The surface this binder covers is a stretch of helices rich in arginine and lysine, together with a neighbouring strand and loops that carry several nonpolar side chains. It belongs to a DUF7739 domain-containing protein from Streptomyces. The binder is an 86-residue minibinder that faces it with its second and third helices. Every structure and binding outcome here is a computational prediction, not a measurement.

Target sequence: MTTGIRISHSTGQTRSALTISNLGQQLAHVLPARDWRKIQHLFGGRFADIAHIPSREAGKIADILCKAAGDRRMPSEWADLARLFADAGHRAARSGQTWTWE

Starting binder sequence: MTMFEKLLALLKRYKARGASEEAYYDFMNDFFDLLDELDDAGAPESDTEFFFGVYYANFEAGASLDKWARRLDESIRATEERMAAQ

Co-folded model of the target and the binder:
Amino acid sequence: MTTGIRISHSTGQTRSALTISNLGQQLAHVLPARDWRKIQHLFGGRFADIAHIPSREAGKIADILCKAAGDRRMPSEWADLARLFADAGHRAARSGQTWTWE
Amino acid sequence: MTMFEKLLALLKRYKARGASEEAYYDFMNDFFDLLDELDDAGAPESDTEFFFGVYYANFEAGASLDKWARRLDESIRATEERMAAQ
């Protein structure tokens, strides 16, 4: 039984559901509603199953995460985490592979 | 084509194609592109809420091809009903 969430195309570290939810709160504070709406389903802590994000979508989501990470209002720790997620999403996109959150 | 006509066409195209892992990924990619188009068009909030509701429902179903196939049918019916009510 997995105790944390692992994103593919990253260094393999897991993150707790609470950490993912808290990242979501930070993203929601700095993103325009139109961008947040496109990604909010990933940060609600509602994964009973593995999330599968197709490669083209992963790239667009990664771009949104980078936008949030660059916002001056975003605390640096959360900006760093957002960039880590974005880098993974961009790697999935560049390789044409599904980006998974499991 | 209106945005709703584009949504219905997308749903029906993938209904006709049949459920497979590859079809699901292509569908979700195409749907996300459609959401970008909806945003660019400046759609009313009620339309936006409908499109994202359908998107979320199909994302939730992605763990199982059988579940996705049922959700796709439900999405087609919901979209047709929404269009008829306008």

Each trial makes one or more replacements in the running best, which at first is the starting binder.

Q: Binder Asp39, in helix 2, rests against target Arg34 and forms a salt bridge with target Lys38. Is predicted binding preserved in the D39R variant?

A: No, it's sharply reduced, and the binder has no reliable placement on the target. Arginine brings a positive charge to a spot beside two others, so repulsion is the likely cause.

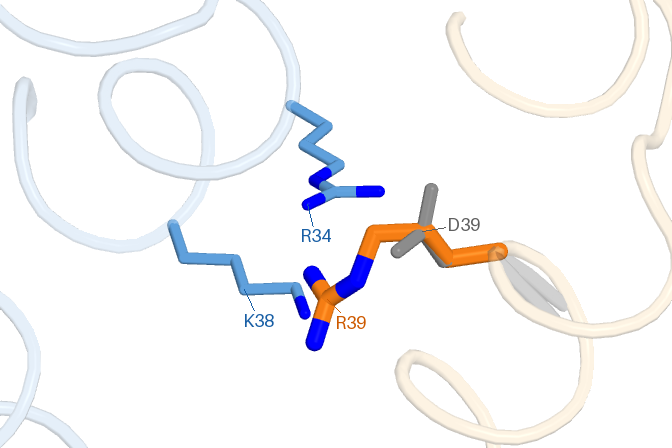
D39R is overlaid on the earlier pose, with the old side chain in gray, the new one in orange, and target Arg34 and Lys38 in blue. Dashes in these pictures mark polar contacts in a single prediction; the text goes by what most predictions agree on, which may be fewer bonds.

Q: Binder Tyr55, in helix 3, lies against target His41 and hydrogen bonds to target Glu57. What's the call on Y55S: keep, cut, or indifferent?

A: Cut; predicted binding worsens greatly, and no convincing complex forms. Serine keeps a hydroxyl, but it is probably too short to reach the glutamate and has no ring to cover the histidine.

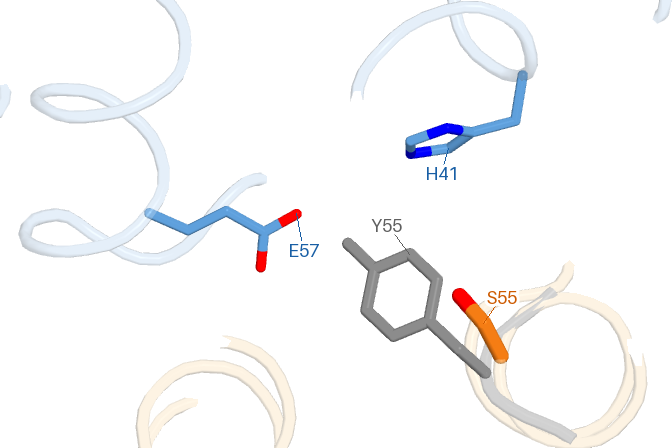
Y55S is overlaid on the earlier pose beside target His41 and Glu57.

Q: Binder Phe32 sits among target Lys38, Glu57 and Lys60, while binder Glu45 pairs with target Arg37. Which direction does predicted binding move with F32A/E45L?

A: Steeply downward, leaving the binder's position uncertain. Alanine may leave a gap between those long target side chains, and leucine removes a negative charge. Either loss could be responsible.

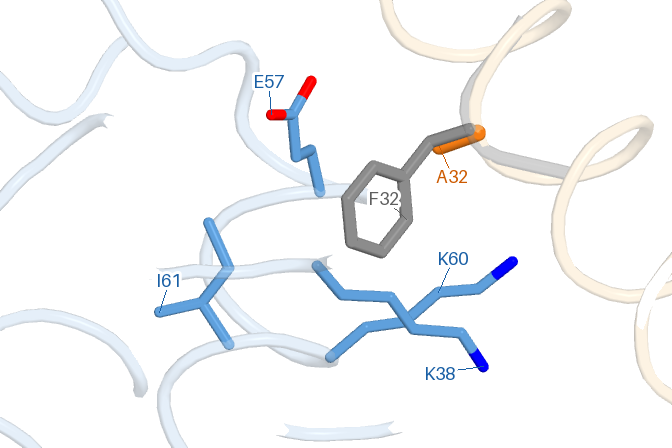
F32A is overlaid on the earlier pose among target Lys38, Glu57, Lys60 and Ile61.

Q: E45Q changes only the binder's Glu45, the helix 3 partner of target Arg37. True or false: this variant would outperform the running best in predicted binding?

A: False, it is predicted to underperform badly, with no dependable docking. Glutamine is nearly the same size and shape as glutamate, which points to the lost negative charge as the cause.

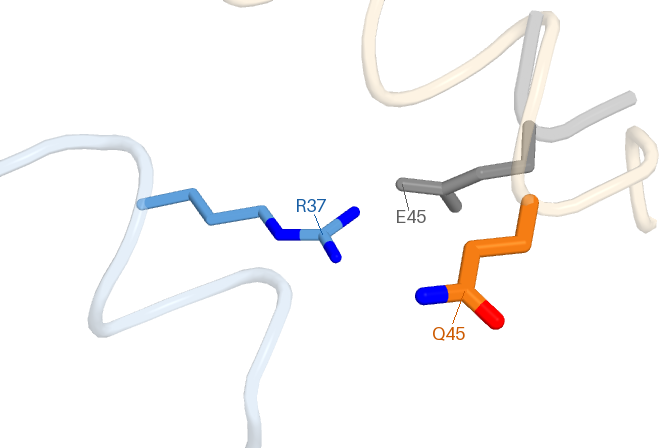
E45Q is shown with target Arg37.

Q: Binder Asn29 touches target Pro54 and Arg56 and hydrogen bonds to the backbone of target Arg56 and Glu57. Is predicted binding preserved in the N29D variant?

A: Preserved and improved, so N29D enters the running best. Aspartate retains those contacts and adds a salt bridge to target Arg56. That gain apparently outweighs having the like charge of target Glu57 nearby.

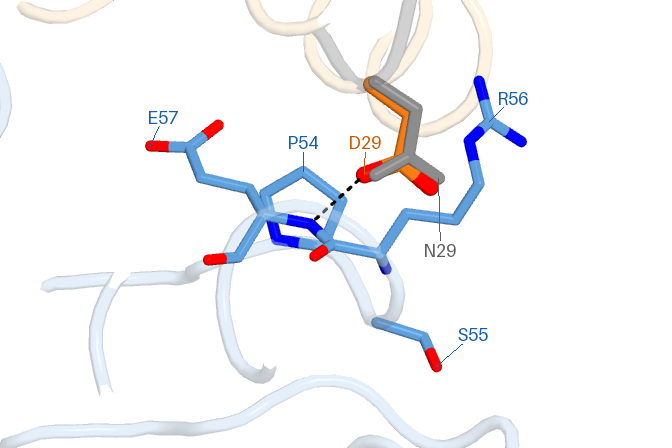
N29D is shown with target Pro54, Ser55, Arg56 and Glu57.

Q: Binder Tyr25 hydrogen bonds to target His52 and touches target Thr98. Binder Asp36 pairs with target Lys38 and Lys60, and binder Phe59 covers target His41 and Leu42. Is Y25F/D36E/F59S a keep, a cut, or indifferent?

A: A cut; computed binding is far worse, and no trustworthy arrangement emerges. Losing the ring at binder position 59 is a plausible cause, but the missing hydroxyl and the longer acid may contribute.

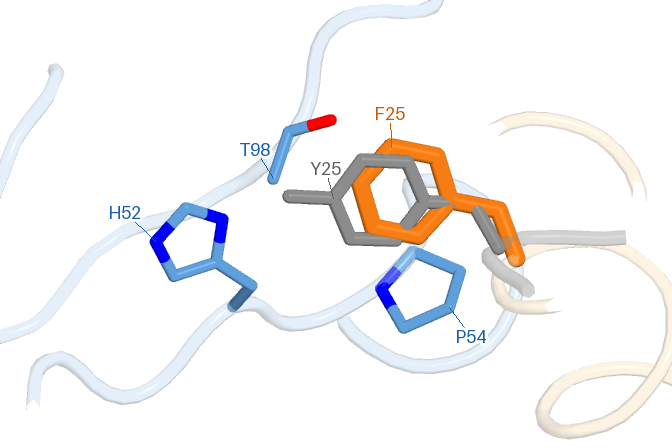
Y25F is shown with target His52, Pro54 and Thr98.

Q: Binder Tyr55 and Tyr56 both lean on target His41, and they hydrogen bond to target Glu57 and the backbone of target Arg37, respectively. Which way does predicted binding move with Y55S/Y56N?

A: Far downward, with no settled binding mode. Y55S is already very damaging alone, so this says little about binder Asn56 except that it offers no rescue.

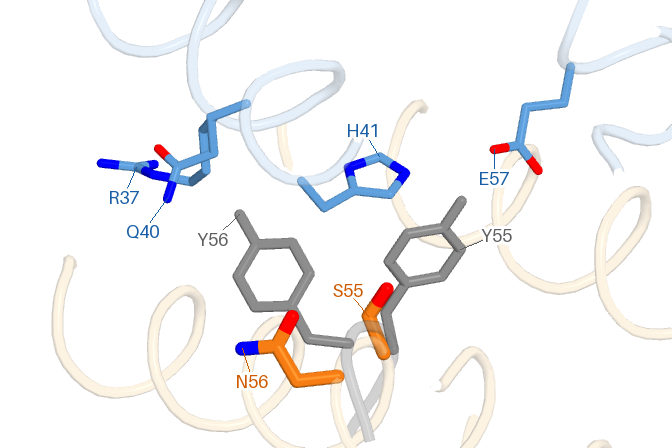
Y55S/Y56N is overlaid on the earlier pose near target Arg37, Gln40, His41 and Glu57.

Q: F59H swaps the binder's Phe59, which contacts target His41 and Leu42, for another aromatic residue. True or false: the variant would beat the running best in modelled binding?

A: False, it is predicted to fall far short and cannot be placed with confidence. Histidine is smaller and more polar, suggesting that this patch needs a hydrophobic ring.

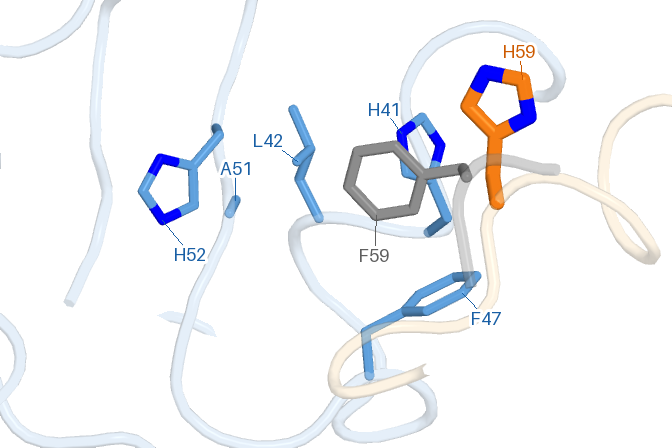
F59H is shown with target His41, Leu42, Phe47, Ala51 and His52.

Q: Binder Asp29 holds the backbone of target Arg56 and Glu57 and pairs with that arginine's charge. Is predicted binding preserved in the D29Y variant?

A: No, it's greatly reduced, and the model finds no clear fit. Tyrosine gives up the charge and is probably too bulky to tuck in against the target backbone.

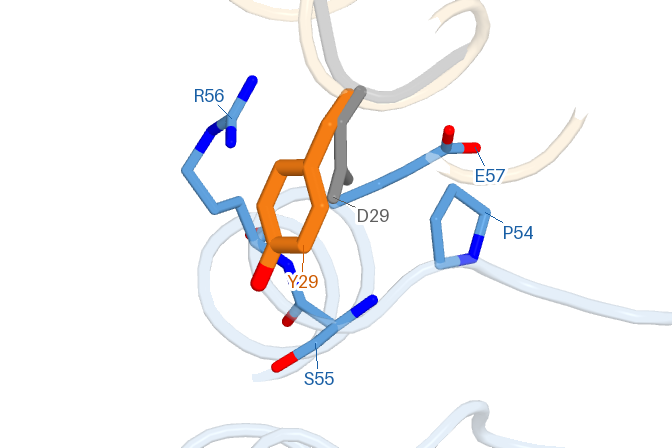
D29Y is overlaid on the earlier pose beside target Pro54, Ser55, Arg56 and Glu57.

Q: Binder Asp39 now pairs with target Arg34 and Lys38, while binder Tyr55 and Tyr56 flank target His41 and make their hydrogen bonds. Keep, cut, or indifferent on D39E/Y55K/Y56F?

A: Cut; expected binding drops a long way, and the complex is poorly defined. The acid grows longer, one ring disappears and both tyrosine hydroxyls go. Any of these could disturb the fit.

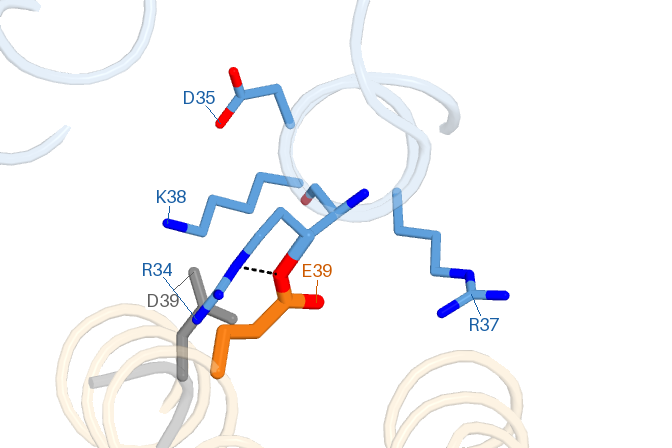
D39E is shown with target Arg34, Asp35, Arg37 and Lys38.

Q: Binder Tyr25 contacts target His52 and Thr98, binder Phe52 lies across target Arg37 and Lys38, and binder Ala63, in a loop, has no consistent partner. Which direction does predicted binding move with Y25L/F52Y/A63L?

A: Strongly upward, and all three replacements carry forward. Binder Leu25 meets target Pro54, binder Tyr52 keeps the ring contacts while adding a hydrogen bond to target Lys38, and binder Leu63 reaches target His52. Binder Phe32 and Phe59 also pick up target Ile61 and Ala51, respectively.

Better packing and the extra hydrogen bond probably help, though no single replacement can take the credit. The salt bridge from binder Glu45 to target Arg37 disappears, so that particular pairing seems dispensable in this design.

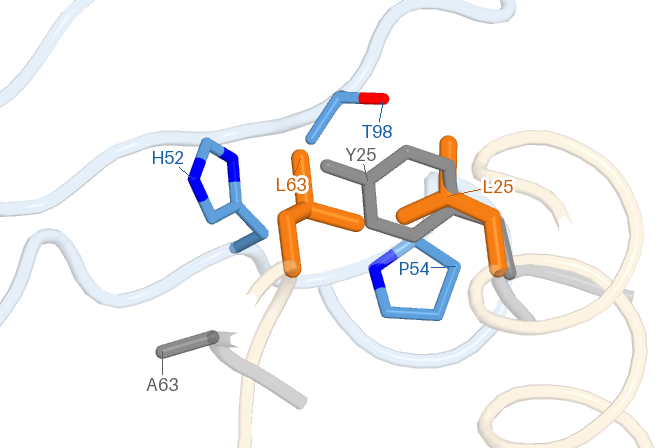
Y25L/A63L is shown with target His52, Pro54 and Thr98.

Q: Binder Ser64 is a loop residue with no lasting target contact. True or false: the S64D variant would outperform the running best in predicted binding?

A: True, it is predicted to outperform it, and S64D stays. Aspartate makes no lasting contact either, so the contacts don't explain the gain. Longer-range attraction to the positive surface is one possibility.

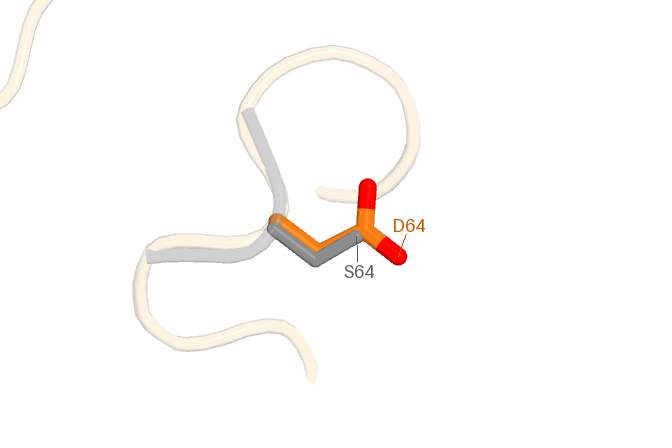
S64D is shown with no target residue close enough to draw.

Q: Binder Asp30 pairs with target Arg56, binder Tyr52 engages target Arg37 and Lys38, and binder Tyr55 engages target His41 and Glu57. Is predicted binding preserved in the D30N/Y52R/Y55Q variant?

A: No, it's much reduced, and the binder sits differently. Its Asn30 has no regular partner. Its Arg52 hydrogen bonds to the backbone of target His29 and Leu31, near the like charge of target Arg73, and its Gln55 bonds to target Trp36 and Gln40. These new bonds apparently cannot make up for two rings and a salt bridge.

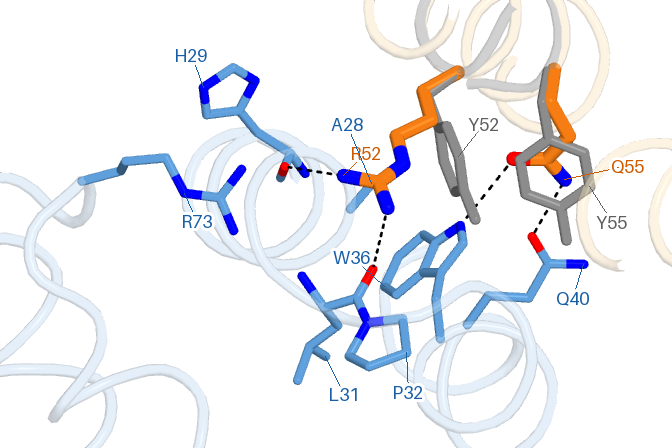
Y52R/Y55Q is shown in superimposed models with target His29, Leu31, Trp36, Gln40 and Arg73.

Q: Binder Tyr24 only grazes target His52, binder Leu25 rests on target Pro54, and binder Thr48 touches target Arg37. What's the call on Y24F/L25I/T48I: keep, cut, or indifferent?

A: Cut; predicted binding worsens. Each new side chain keeps the same partner, and binder Phe59 gains target Ile53. However, binder Asp29 loses both hydrogen bonds to the target backbone, and binder Asp30 loses its salt bridge. The altered shapes may nudge helix 2 out of position.

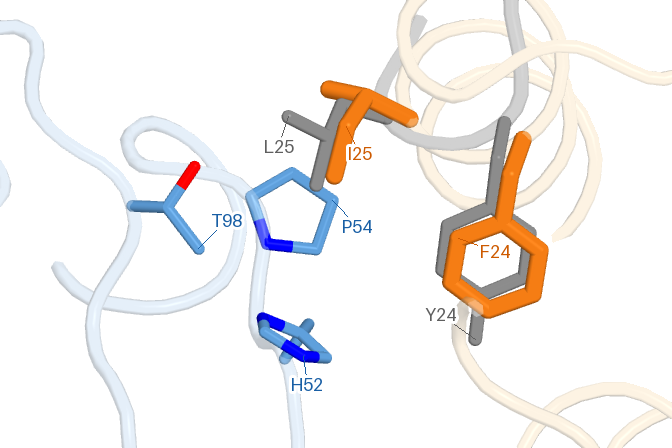
Y24F/L25I is shown with target His52, Pro54 and Thr98.

Q: Binder Asp29 forms a salt bridge with target Arg56, and binder Leu63 sits against target His52. Where does computed binding go with D29N/L63G?

A: Downward. Asparagine retains the backbone hydrogen bonds but not the salt bridge, and glycine loses touch with the histidine. The earlier N29D result suggests that the charge accounts for at least part of the drop.

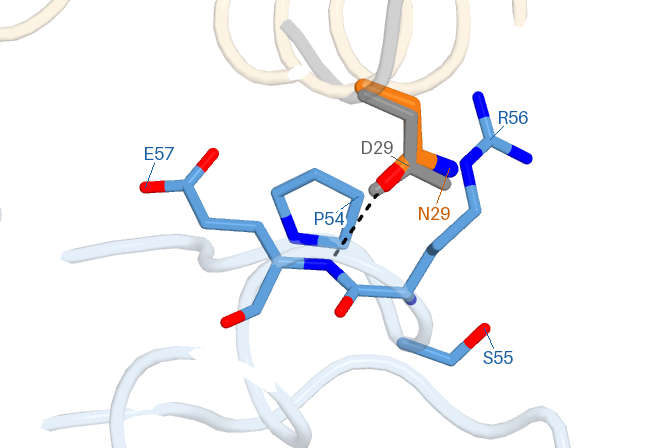
D29N is shown with target Pro54, Ser55, Arg56 and Glu57.

Q: D29E lengthens the binder acid that contacts target Pro54, Arg56 and Glu57. True or false: this variant would top the running best in predicted binding?

A: False, the two are predicted to roughly tie, so aspartate stays. Glutamate keeps the salt bridge and backbone bond to target Arg56, but loses both the backbone bond to target Glu57 and the close approach to its charge. Binder Asp30 also loses its salt bridge, and binder Phe32 its contact with target Ile61. Charge seems to matter more here than exact length.

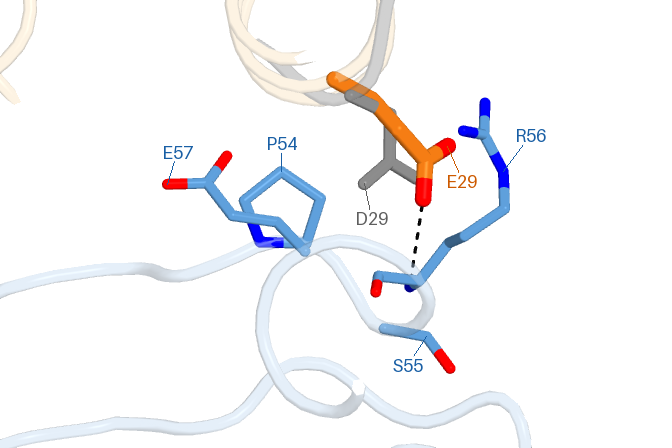
D29E is shown with target Pro54, Ser55, Arg56 and Glu57.

Q: Binder Leu25 touches target Pro54, while binder Tyr56 lies against target Gln40 and His41 and hydrogen bonds to the backbone of target Arg37. Is predicted binding preserved in the L25Q/Y56N variant?

A: No, it's heavily reduced. Glutamine keeps the proline contact and adds a hydrogen bond to target Thr98, but asparagine only brushes target His41. Amid other shifts, binder Asp39 and Tyr52 lose their polar links to target Lys38. The missing tyrosine is the likelier cause, although this pair doesn't isolate it.

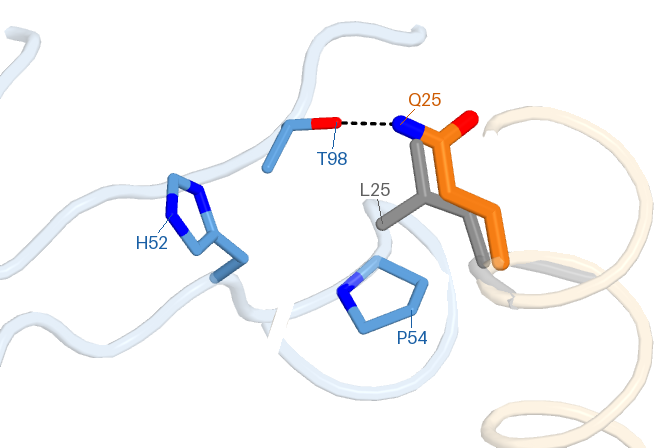
L25Q is shown with target His52, Pro54 and Thr98.

Q: Binder Tyr52 lies along target Arg37 and Lys38 and hydrogen bonds to the lysine. Keep, cut, or indifferent on Y52W?

A: Cut; modelled binding worsens. Tryptophan touches both residues but lacks the hydrogen bond. Elsewhere the binder gains contacts with target Arg46 and a salt bridge to target Arg34, while losing packing against target Arg34, Gln40 and Ile61. The lost bond and the bulkier ring may both count against it.

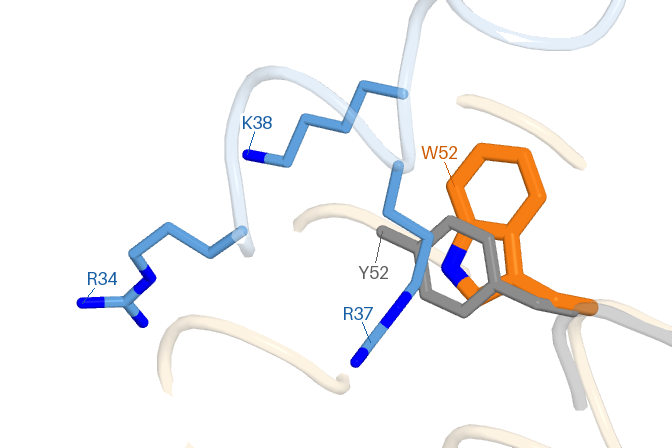
Y52W is shown with target Arg34, Arg37 and Lys38.

Q: Binder Glu22, in helix 2, has no regular target contact, and binder Leu63 touches target His52. Which direction does predicted binding move with E22R/L63V?

A: Upward, and both replacements are kept. Valine still touches the histidine, and arginine finds no regular partner, so the contacts leave this gain unexplained. It does show that a more positive binder isn't always penalized.

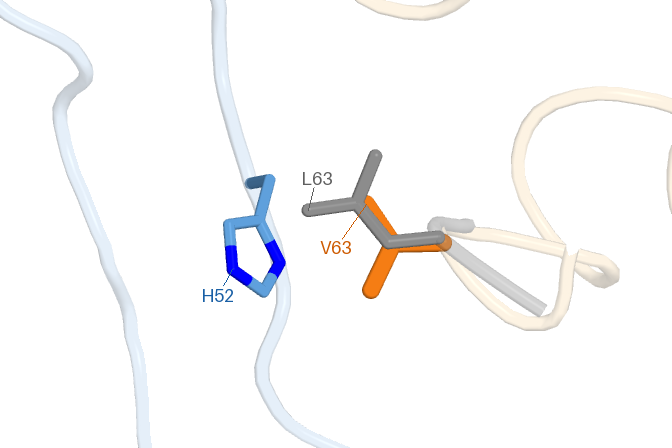
L63V is shown with target His52.

That variant is the overall best. It carries E22R/Y25L/N29D/F52Y/A63V/S64D relative to the start and is predicted to bind far better, with a confidently modelled interface.

Final binder sequence: MTMFEKLLALLKRYKARGASERAYLDFMDDFFDLLDELDDAGAPESDTEFFYGVYYANFEAGVDLDKWARRLDESIRATEERMAAQ

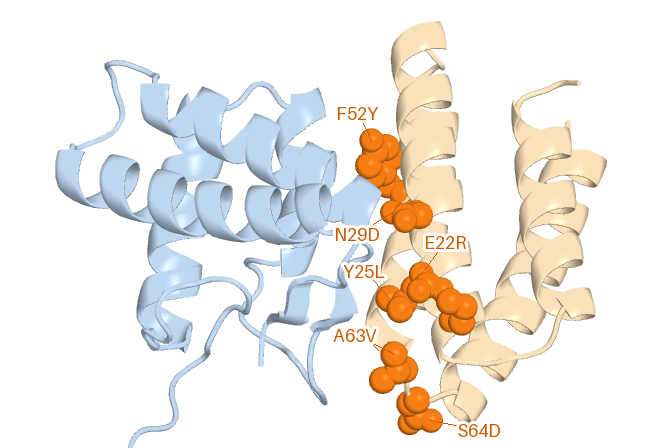
The whole final complex is shown with the target in pale blue, the binder in pale orange, and side chains that differ from the start as orange spheres.

For this target, the predictions favor a row of acids on binder helix 2. The binder's Asp29, Asp30, Asp33, Asp36, Asp39 and Asp40 together meet the target's Arg34, Lys38, Arg56 and Lys60. Binder position 29 does best with an acid that also hydrogen bonds to the target backbone, and aspartate and glutamate serve about equally well.

They also favor an aromatic core made of binder Phe32, Tyr52, Tyr55, Tyr56 and Phe59. The tyrosines combine packing with hydrogen bonds around target Arg37, Lys38, His41 and Glu57, while binder Phe59 supplies a nonpolar ring for target Leu42, Phe47 and Ala51. At the edge, binder Leu25, Met28 and Val63 cover target His52 and Pro54 with aliphatic side chains, though none is tested alone.

The predictions argue against putting a positive charge at binder position 39, neutralizing binder Glu45 in the starting design, or placing tyrosine at binder position 29 or tryptophan at 52. Most consistently, they disfavor trading the core rings for small or polar side chains.